Researcher: The target is an ABM domain-containing protein: MYTATFTFMPGEFDEAFYALDESIAQLTRAMPGYLGEESWTNASTGLVSNVYYWESMEALQALMKHPAHLDAKRQQARWLKGYQVVIAQVVSSYGDGGIEHPLAPRALANRGD

The starting antibody Fv is: VH: EVQLVESGAEVKKPGSSVKVSCKASGDTFSKDAISWVRQAPGQGLEWMGGIMIVGDNKNYAQKFQGRVTITADESTSTAYMELSSLRSEDTAVYYCARIYLPEIVRWGKGLALDVWGQGTTVTVSS VL: QSALTQPASVSGSLGQSVTISCTGSSSDIGRGNSVSWYQQHPGKAPNLMIYDSNRASGVSNRFSGSKSGNTASLTISGLQAEDEADYYCSSIRINFYIVFGGGTKLTVL

Co-folded model of the target and the binder:
Amino acid sequence: MYTATFTFMPGEFDEAFYALDESIAQLTRAMPGYLGEESWTNASTGLVSNVYYWESMEALQALMKHPAHLDAKRQQARWLKGYQVVIAQVVSSYGDGGIEHPLAPRALANRGD
Amino acid sequence: EVQLVESGAEVKKPGSSVKVSCKASGDTFSKDAISWVRQAPGQGLEWMGGIMIVGDNKNYAQKFQGRVTITADESTSTAYMELSSLRSEDTAVYYCARIYLPEIVRWGKGLALDVWGQGTTVTVSS
Amino acid sequence: QSALTQPASVSGSLGQSVTISCTGSSSDIGRGNSVSWYQQHPGKAPNLMIYDSNRASGVSNRFSGSKSGNTASLTISGLQAEDEADYYCSSIRINFYIVFGGGTKLTVL
């Protein structure tokens, strides 16, 4: 499993941003290997961090290469004051079920699969 | 208890501007996101825009882009909405409402407009 | 044209249950966005009733919220006369962009 973490400082969003965000949301929900997402905001700084969960690198790369996603990436400077992306492989995932989480149904510890 | 108290009713002529104030009680204003929502007579709720106080981060509905200005003054715990180039269709009740932002916010979890002002009636007529 | 679609009206008899639907898009509801429900009596400001599956402080346990796919639902059980009001759903897009449903008038028969 892989995570993609997109951390950014919002600028001014317009209708074009929300239309593009809807297109990406529809695309990702239909893609094989998309496991879900969560979004966090630091109220003290205004930074937003979106964490996306993917079953495989191949699935994540299919999104990254998709024309709609490439178009969104080319336009980010219109809406964002800055951003950082981190892509990481999940080594372990576990929890007690006490919170809602995209990986809660998919415990990943001591993997011998 | 947090309360939002809005400025009084206004009667305006077409082409003029109106500025509505929204004063927050309590000490959490810097952590609020303040939204402005209007309701024309017999109509539904319409979001106009809002401000996240901490970052002075503003967002506007496209319908009002270029006519609405939202500001805040932390020293008085007051948010403002100014609507310019008024038309008769701008006759409505204007609400301020807030989302309380804890230091760490999980989007899509527990965010709502939990406190509303009493509403400000703005009448635009000649 | 509201970003969230609600029926214009619903009705139910005293003591019965009603459900009000709220349908949106993938980026409005389908991504697991928080959905909230507001009650508004004539001449009054809206009041928060439900946020996700939680009731706001002081709200009767007769009110409950649920969500599946692109649709959120408000269920009111044990209908009382004071439940007659307008009900709005709302969701919050990224950067605090708020969308509302068109509202539903509940009539208690």
């Amino acid at each position: 499993m892989y995570t993609a973490t997109f951390t950014f400082m919002p600028g001014e969003f317009d209708e074009a941003f929300y239309a593009l965000d809807e297109s990406i949301a529809q695309l990702t929900r239909a893609m094989p290997g998309y496991l879900g997402e969560e979004s966090w905001t630091n109220a003290s700084t205004g930074l937003v961090s979106n964490v996306y969960y993917w079953e495989s690198m191949e699935a994540l790369q299919a999104l990254m290469k998709h024309p709609a996603h490439l178009d969104a990436k080319r336009q980010q400077a219109r809406w964002l004051k800055g951003y950082q992306v981190v892509i990481a492989q999940v080594v372990s995932s576990y929890g007690d079920g006490g919170i809602e989480h995209p990986l809660a149904p998919r415990a990943l510890a001591n993997r011998g699969d | 208890e947090v309360q939002l108290v809005e400025s009084g009713a206004e009667v305006k002529k077409p082409g003029s501007s109106v500025k509505v104030s929204c004063k927050a009680s309590g000490d959490t204003f810097s952590k609020d996101a303040i939204s402005w929502v209007r309701q024309a007579p017999g109509q539904g709720l319409e979001w106009m825009g809002g401000i996240m106080i901490v970052g002075d981060n503003k967002n506007y509905a496209q319908k009002f882009q270029g006519r609405v200005t939202i500001t805040a003054d932390e020293s008085t715990s007051t948010a403002y909405m100014e609507l310019s180039s008024l038309r008769s269709e701008d006759t409505a009740v204007y609400y301020c409402a807030r989302i309380y932002l804890p230091e760490i916010v999980r989007w899509g979890k527990g965010l709502a407009l939990d406190v509303w002002g009493q509403g400000t009636t703005v009448t635009v007529s000649s | 044209q509201s970003a969230l679609t609600q029926p214009a009206s619903v009705s139910g008899s005293l003591g019965q249950s009603v459900t009000i639907s709220c349908t949106g898009s993938s980026s409005d509801i389908g991504r697991g966005n928080s959905v909230s429900w507001y009650q508004q009596h004539p001449g009054k400001a809206p009041n928060l009733m439900i946020y996700d599956s939680n009731r706001a402080s002081g709200v009767s346990n007769r009110f409950s919220g649920s969500k599946s796919g692109n649709t959120a639902s408000l269920t009111i059980s044990g209908l009382q006369a004071e439940d007659e009001a307008d009900y709005y759903c709302s969701s919050i897009r990224i950067n605090f962009y708020i969308v509302f449903g068109g509202g539903t008038k509940l009539t208690v028969l």

Modeller: All structures and binding changes here are computed predictions, not measurements.

Researcher: Numbering sequentially along each chain, what does VH V105W do?

Modeller: Computed binding goes down sharply. In CDR-H3, the valine packs against target T41 and hydrogen-bonds to it, backbone to backbone. With tryptophan, no reliable pose emerges, so excess bulk is only a possible explanation.

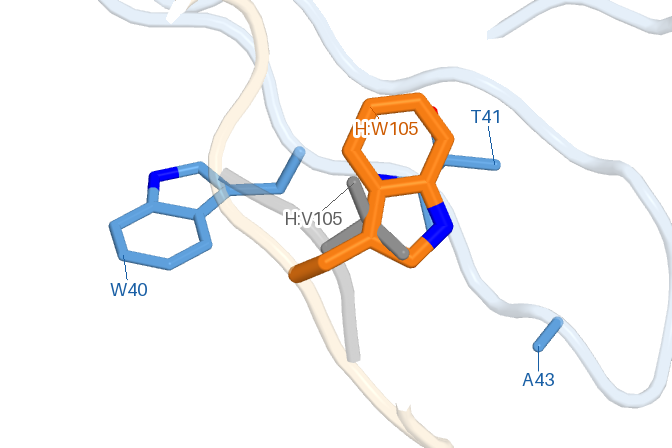
VH V105W beside target W40, T41 and A43, with the old side chain gray, the new orange and the target blue. Each close-up shows one of several predicted models, with close polar atoms joined by dashes; the text counts only contacts that most of the models share.

Researcher: What about VH I104V and W107T with VL R31S?

Modeller: Computed binding goes down. Originally, the two VH residues cover target S39 through N42, while VL R31 forms salt bridges with target D21 and E37. This variant cannot be placed confidently, leaving the cause unclear.

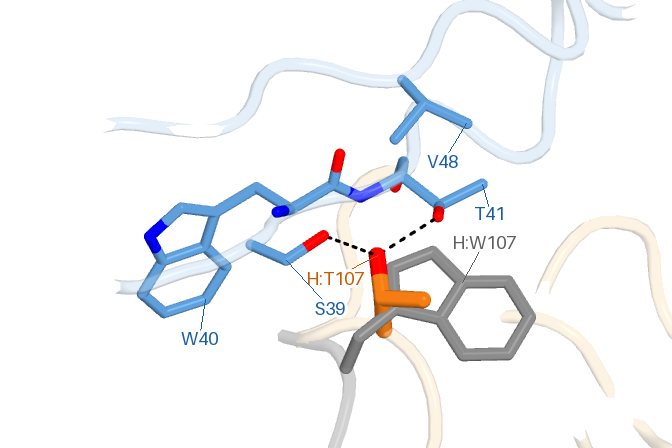
VH W107T beside target S39, W40, T41 and V48.

Researcher: And VH E103D, V105Y and W107T together?

Modeller: Computed binding goes up, making this the template for further substitutions. All three positions keep their backbone hydrogen bonds to the target. VH Y105 adds packing against target A43, and VH T107 trades broad aromatic contact for extra hydrogen bonds to target S39 and the W40 backbone. A small hydroxyl side chain may suit this strand, though the credit cannot be divided.

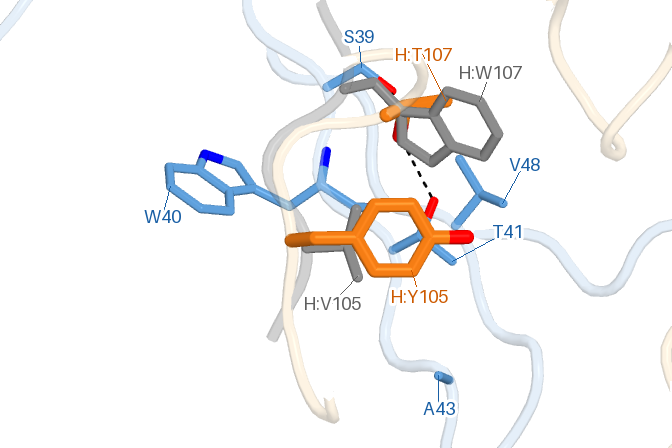
VH W107T and V105Y along target S39, W40, T41 and A43.

Researcher: What happens with VH G55R and Y105V?

Modeller: Computed binding stays about level, and the template stands. In CDR-H2, the arginine reaches the target's S44 to G46 loop, while the valine loses packing against target T41 and A43. A gain and a loss may cancel.

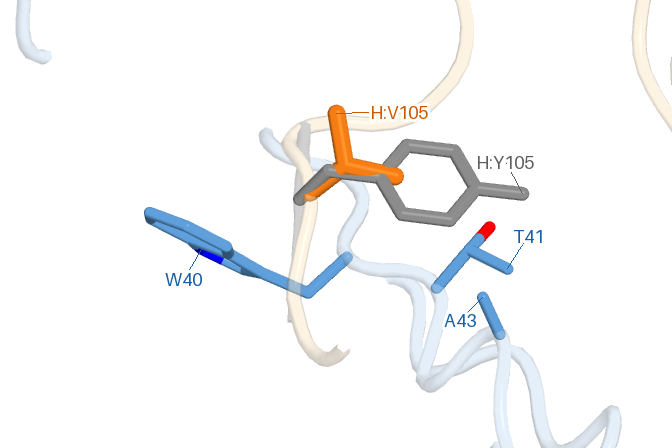
VH Y105V beside target W40, T41 and A43.

Researcher: How about VH R106S with VL S26N?

Modeller: It sends computed binding down. VH S106 still touches target W40, but hydrogen-bonds to the target backbone at S39 instead of E100. In CDR-L1, VL N26 switches partners on the target helix, from E22 to R29. Either exchange could be responsible.

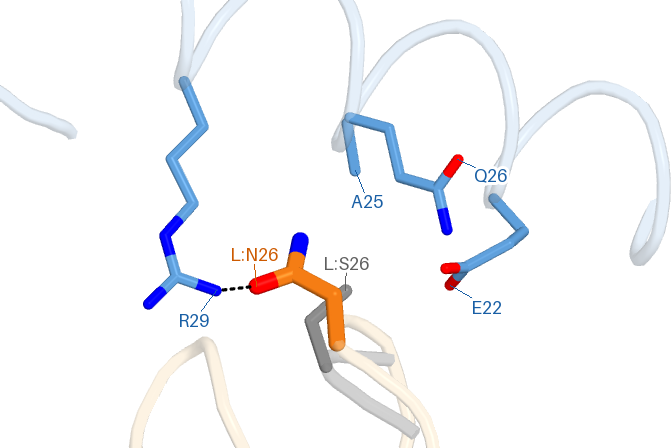
VL S26N beside target E22, A25, Q26 and R29.

Researcher: And VH Y105F with VL S26I?

Modeller: Computed binding goes up, and both enter the template. VL I26 lies against target A25, Q26 and R29, with its backbone bonded to E22. VH F105 keeps target T41 but loses A43. The isoleucine plausibly helps by covering nonpolar parts of the helix, although its effect is not isolated.

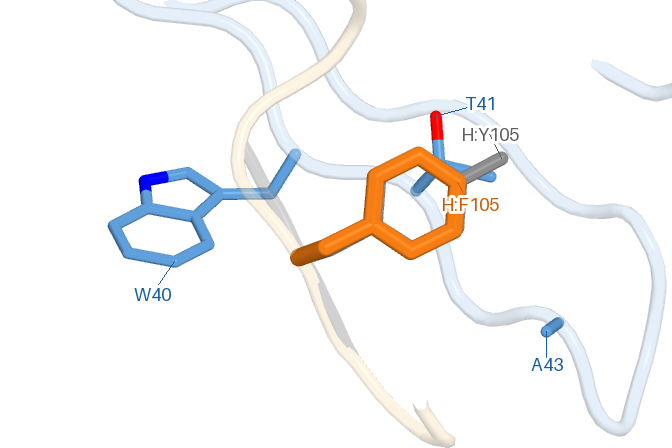
VH Y105F beside target W40, T41 and A43.

Researcher: What do VH L101F and R106K do?

Modeller: Computed binding goes down. Either residue at VH 101 touches target A43. The lysine stays against target W40 but loses arginine's salt bridge to E38 and hydrogen bond to the E100 backbone, suggesting that charge alone cannot replace arginine's reach and branched head.

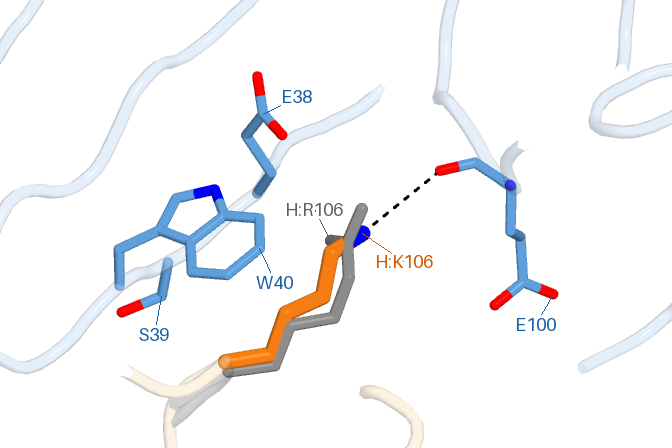
VH R106K beside target E38, W40 and E100.

Researcher: What about VH F105V and T107Y with VL I26S?

Modeller: This variant's computed binding goes down. The backbone bonds at these positions survive, and VL S26 touches the same helix residues. VH Y107, however, replaces threonine's side-chain hydrogen bonds to target S39, W40 and T41 with packing. That may be the cost, along with smaller side chains at the other two positions.

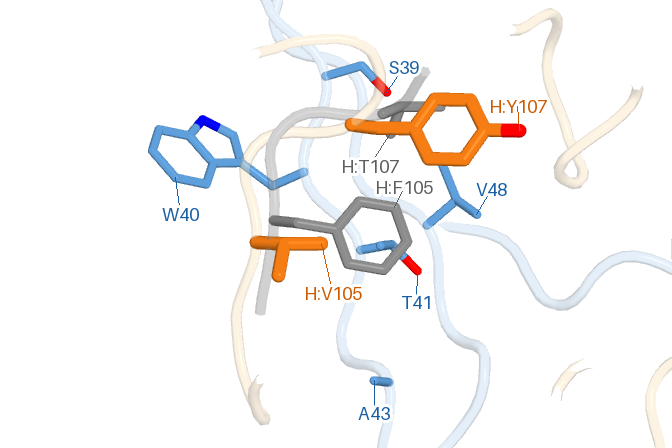
VH T107Y and F105V along target S39, W40, T41 and A43.

Researcher: And VH V54I and R106Y with VL R31S?

Modeller: Computed binding goes far down. VH I54 touches target A43, but removing the arginines removes salt bridges to target E38 and D21. VH Y106 now pairs with the backbone of target T41, previously the partner of VH 105, which suggests the loop has slipped along the strand.

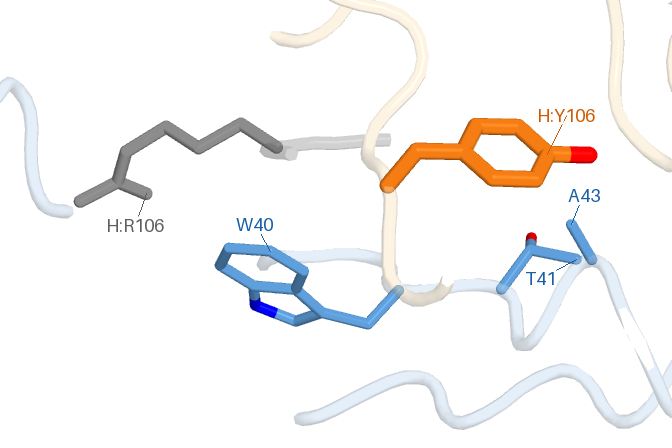
VH R106Y near target W40, T41 and A43, with the old binder laid onto the new pose.

Researcher: How do VH D103Q and K109N with VL Y97K fare?

Modeller: They bring computed binding down. VH Q103 keeps its backbone bond to target A43, and in CDR-L3, VL K97 swaps a hydrogen bond with target E15 for a salt bridge. Meanwhile, target E100 loses a marginal contact with VH 109 and a hydrogen bond from VH R106. No single cause stands out.

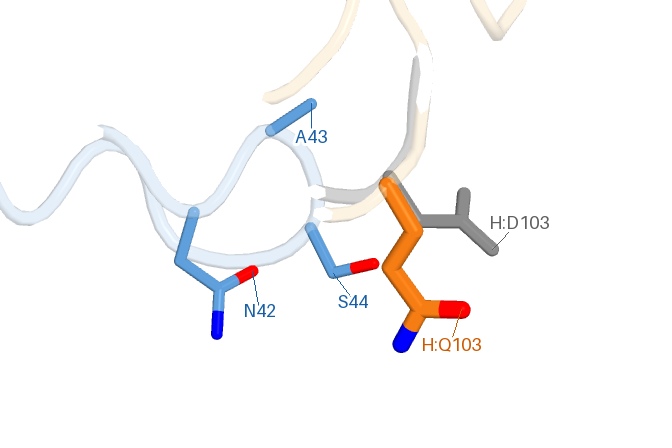
VH D103Q beside target N42, A43 and S44.

Researcher: What about VH R106F with VL Y97M?

Modeller: Computed binding goes down. Packing persists against target W40 and Y18, respectively, but the side chains' polar links to target E38, E100 and E15 disappear. Nonpolar replacements seem a poor match for these acidic surroundings.

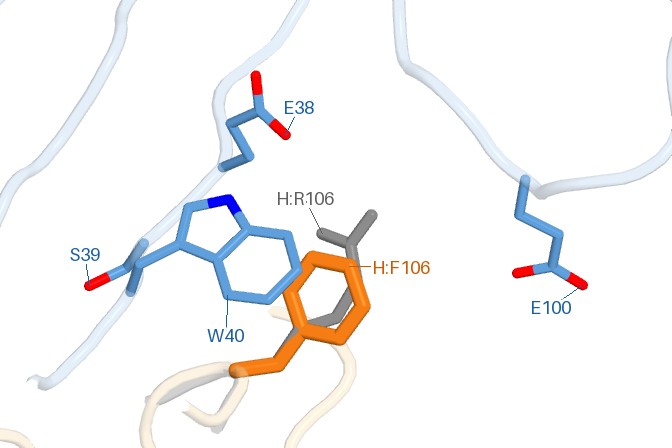
VH R106F beside target E38, W40 and E100.

Researcher: And VH N57R alone?

Modeller: Computed binding goes up, so the template takes this substitution. The asparagine only grazes target P10 through E12. Arginine reaches a different target loop, hydrogen-bonding to the A43 backbone and resting against G46. Its length and hydrogen-bond donors probably suit the exposed carbonyls there.

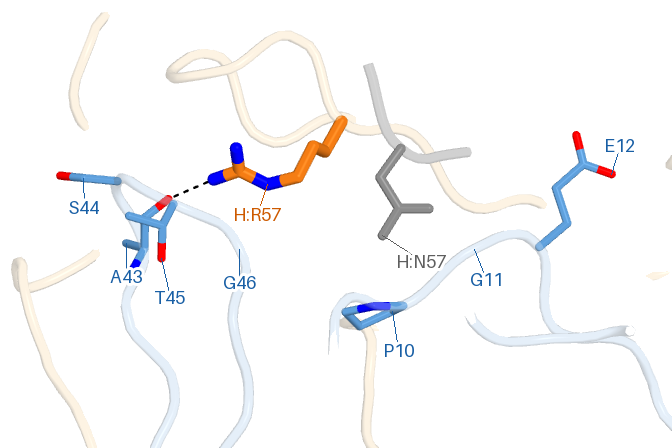
VH N57R with target P10 to E12 and A43 to G46.

Researcher: What comes of VH D103E and F105G with VL R31E?

Modeller: Computed binding goes down steeply. Both VH positions keep their backbone bonds, but glycine has no side chain to cover target T41 and A43. The VL charge reversal removes salt bridges to target D21 and E37, and those acids probably repel the glutamate.

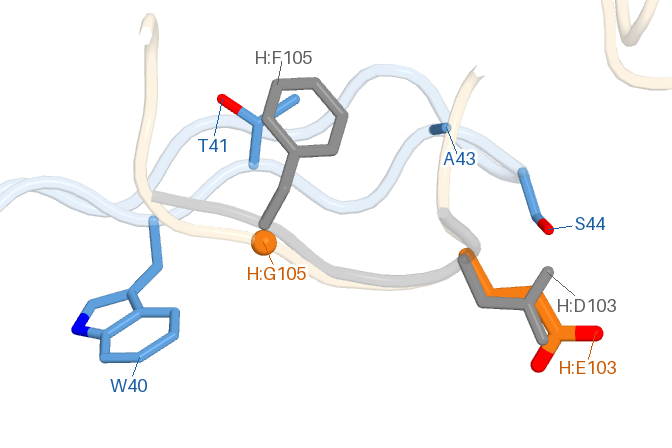
VH F105G and D103E beside target W40, T41, A43 and S44.

Researcher: How about VH I104S with VL S27N?

Modeller: The pair takes computed binding down. VL N27 gains contact with target D21 while retaining E22, but VH S104 loses isoleucine's packing against target N42. That loss may outweigh the new contact.

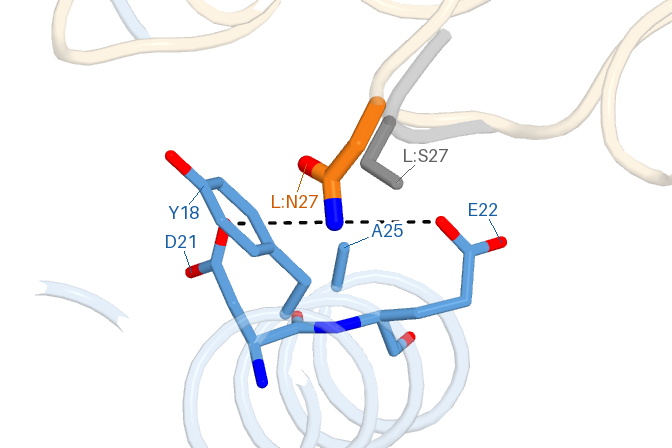
VL S27N beside target Y18, D21, E22 and A25.

Researcher: And VH R57M with F105Y?

Modeller: Computed binding goes down. Methionine touches target P10, giving up arginine's contacts with A43 and G46. Tyrosine keeps the same contacts as phenylalanine, so losing VH R57 is the likelier cause.

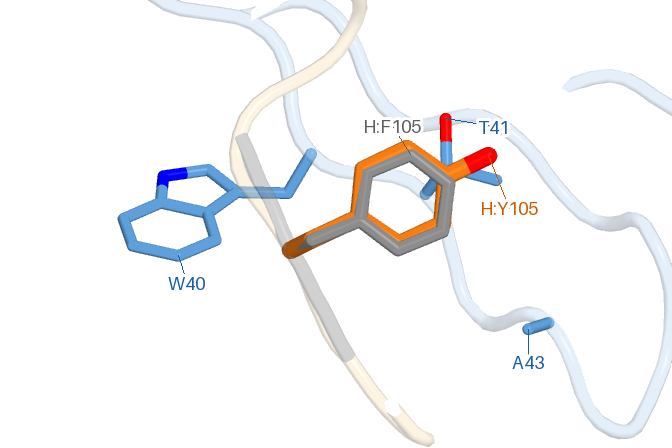
VH F105Y beside target W40, T41 and A43.

Researcher: What about VH F105Y with VL S27T?

Modeller: Computed binding goes up, and both join the template. VH Y105 again keeps the same partners, while VH I104 gains contact with target W40. VL T27 preserves serine's hydrogen bonds to target E22 and adds packing against D21 and E22. Its extra methyl group may explain the gain, though tyrosine could contribute.

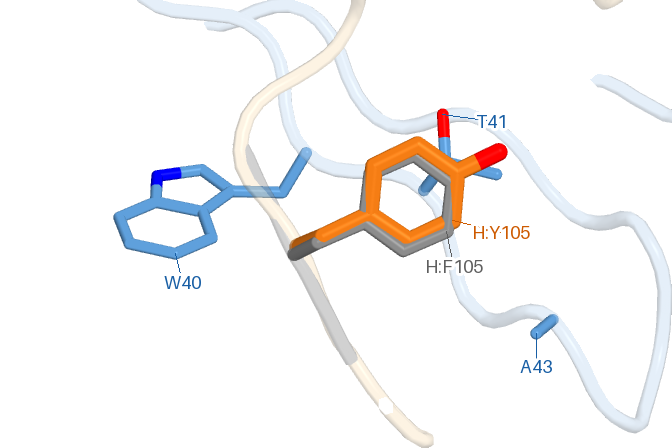
VH F105Y with target W40, T41 and A43.

Researcher: And VH I104V alone?

Modeller: Computed binding is essentially unchanged, and the template keeps isoleucine. Valine loses target N42 but stays against W40. The N42 contact therefore looks dispensable, and the earlier serine may instead have lacked nonpolar bulk.

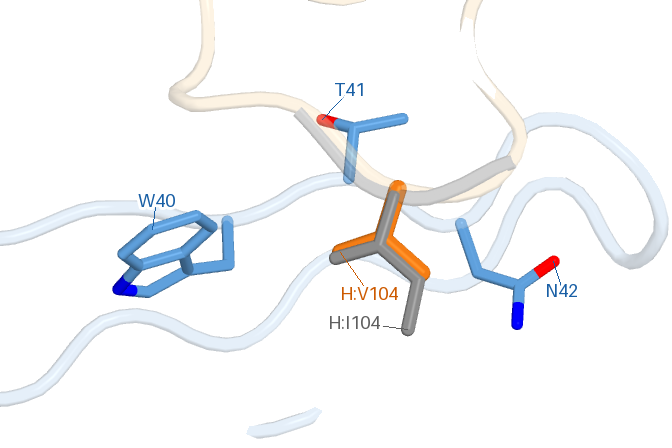
VH I104V beside target W40, T41 and N42.

Researcher: Which design comes out best overall?

Modeller: The one carrying VH N57R, E103D, V105Y and W107T with VL S26I and S27T. Its computed binding is far above the starting design's, and its interface is confidently predicted: VH: EVQLVESGAEVKKPGSSVKVSCKASGDTFSKDAISWVRQAPGQGLEWMGGIMIVGDRKNYAQKFQGRVTITADESTSTAYMELSSLRSEDTAVYYCARIYLPDIYRTGKGLALDVWGQGTTVTVSS VL: QSALTQPASVSGSLGQSVTISCTGSITDIGRGNSVSWYQQHPGKAPNLMIYDSNRASGVSNRFSGSKSGNTASLTISGLQAEDEADYYCSSIRINFYIVFGGGTKLTVL

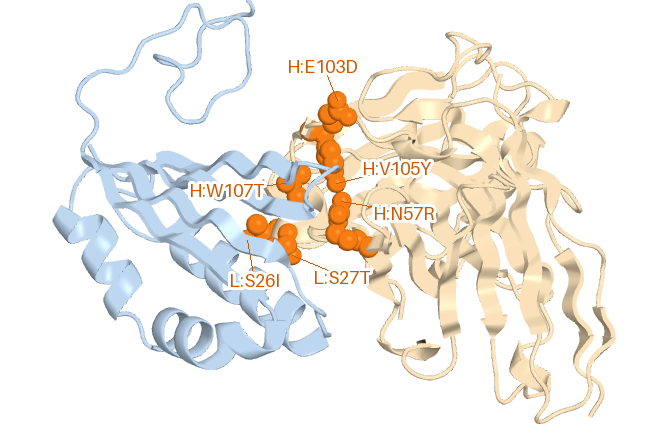
The final complex, with the target pale blue, the binder pale orange and side chains that differ from the start as orange spheres.

Researcher: What does this target want from a binder?

Modeller: The predictions favor a CDR-H3 whose backbone pairs with target A43, T41 and S39 through VH 103, 105 and 107. Along it, they prefer isoleucine or valine at VH 104, tyrosine or phenylalanine at VH 105, arginine at VH 106 and threonine at VH 107. Arginine at VH 57, reaching the neighboring loop's backbone, is the one gain shown in isolation.

On the target helix, they favor nonpolar isoleucine at VL 26, hydrogen-bonding threonine at VL 27, and arginine at VL 31 to bridge target D21 and the nearby strand's E37. CDR-L3 covers target F8, F13, F17 and Y18, though most of that loop is never varied.

They argue against tryptophan at VH 105 and, from combined substitutions only, against glycine there, serine at VH 104, or replacing the arginines at VH 57, VH 106 and VL 31.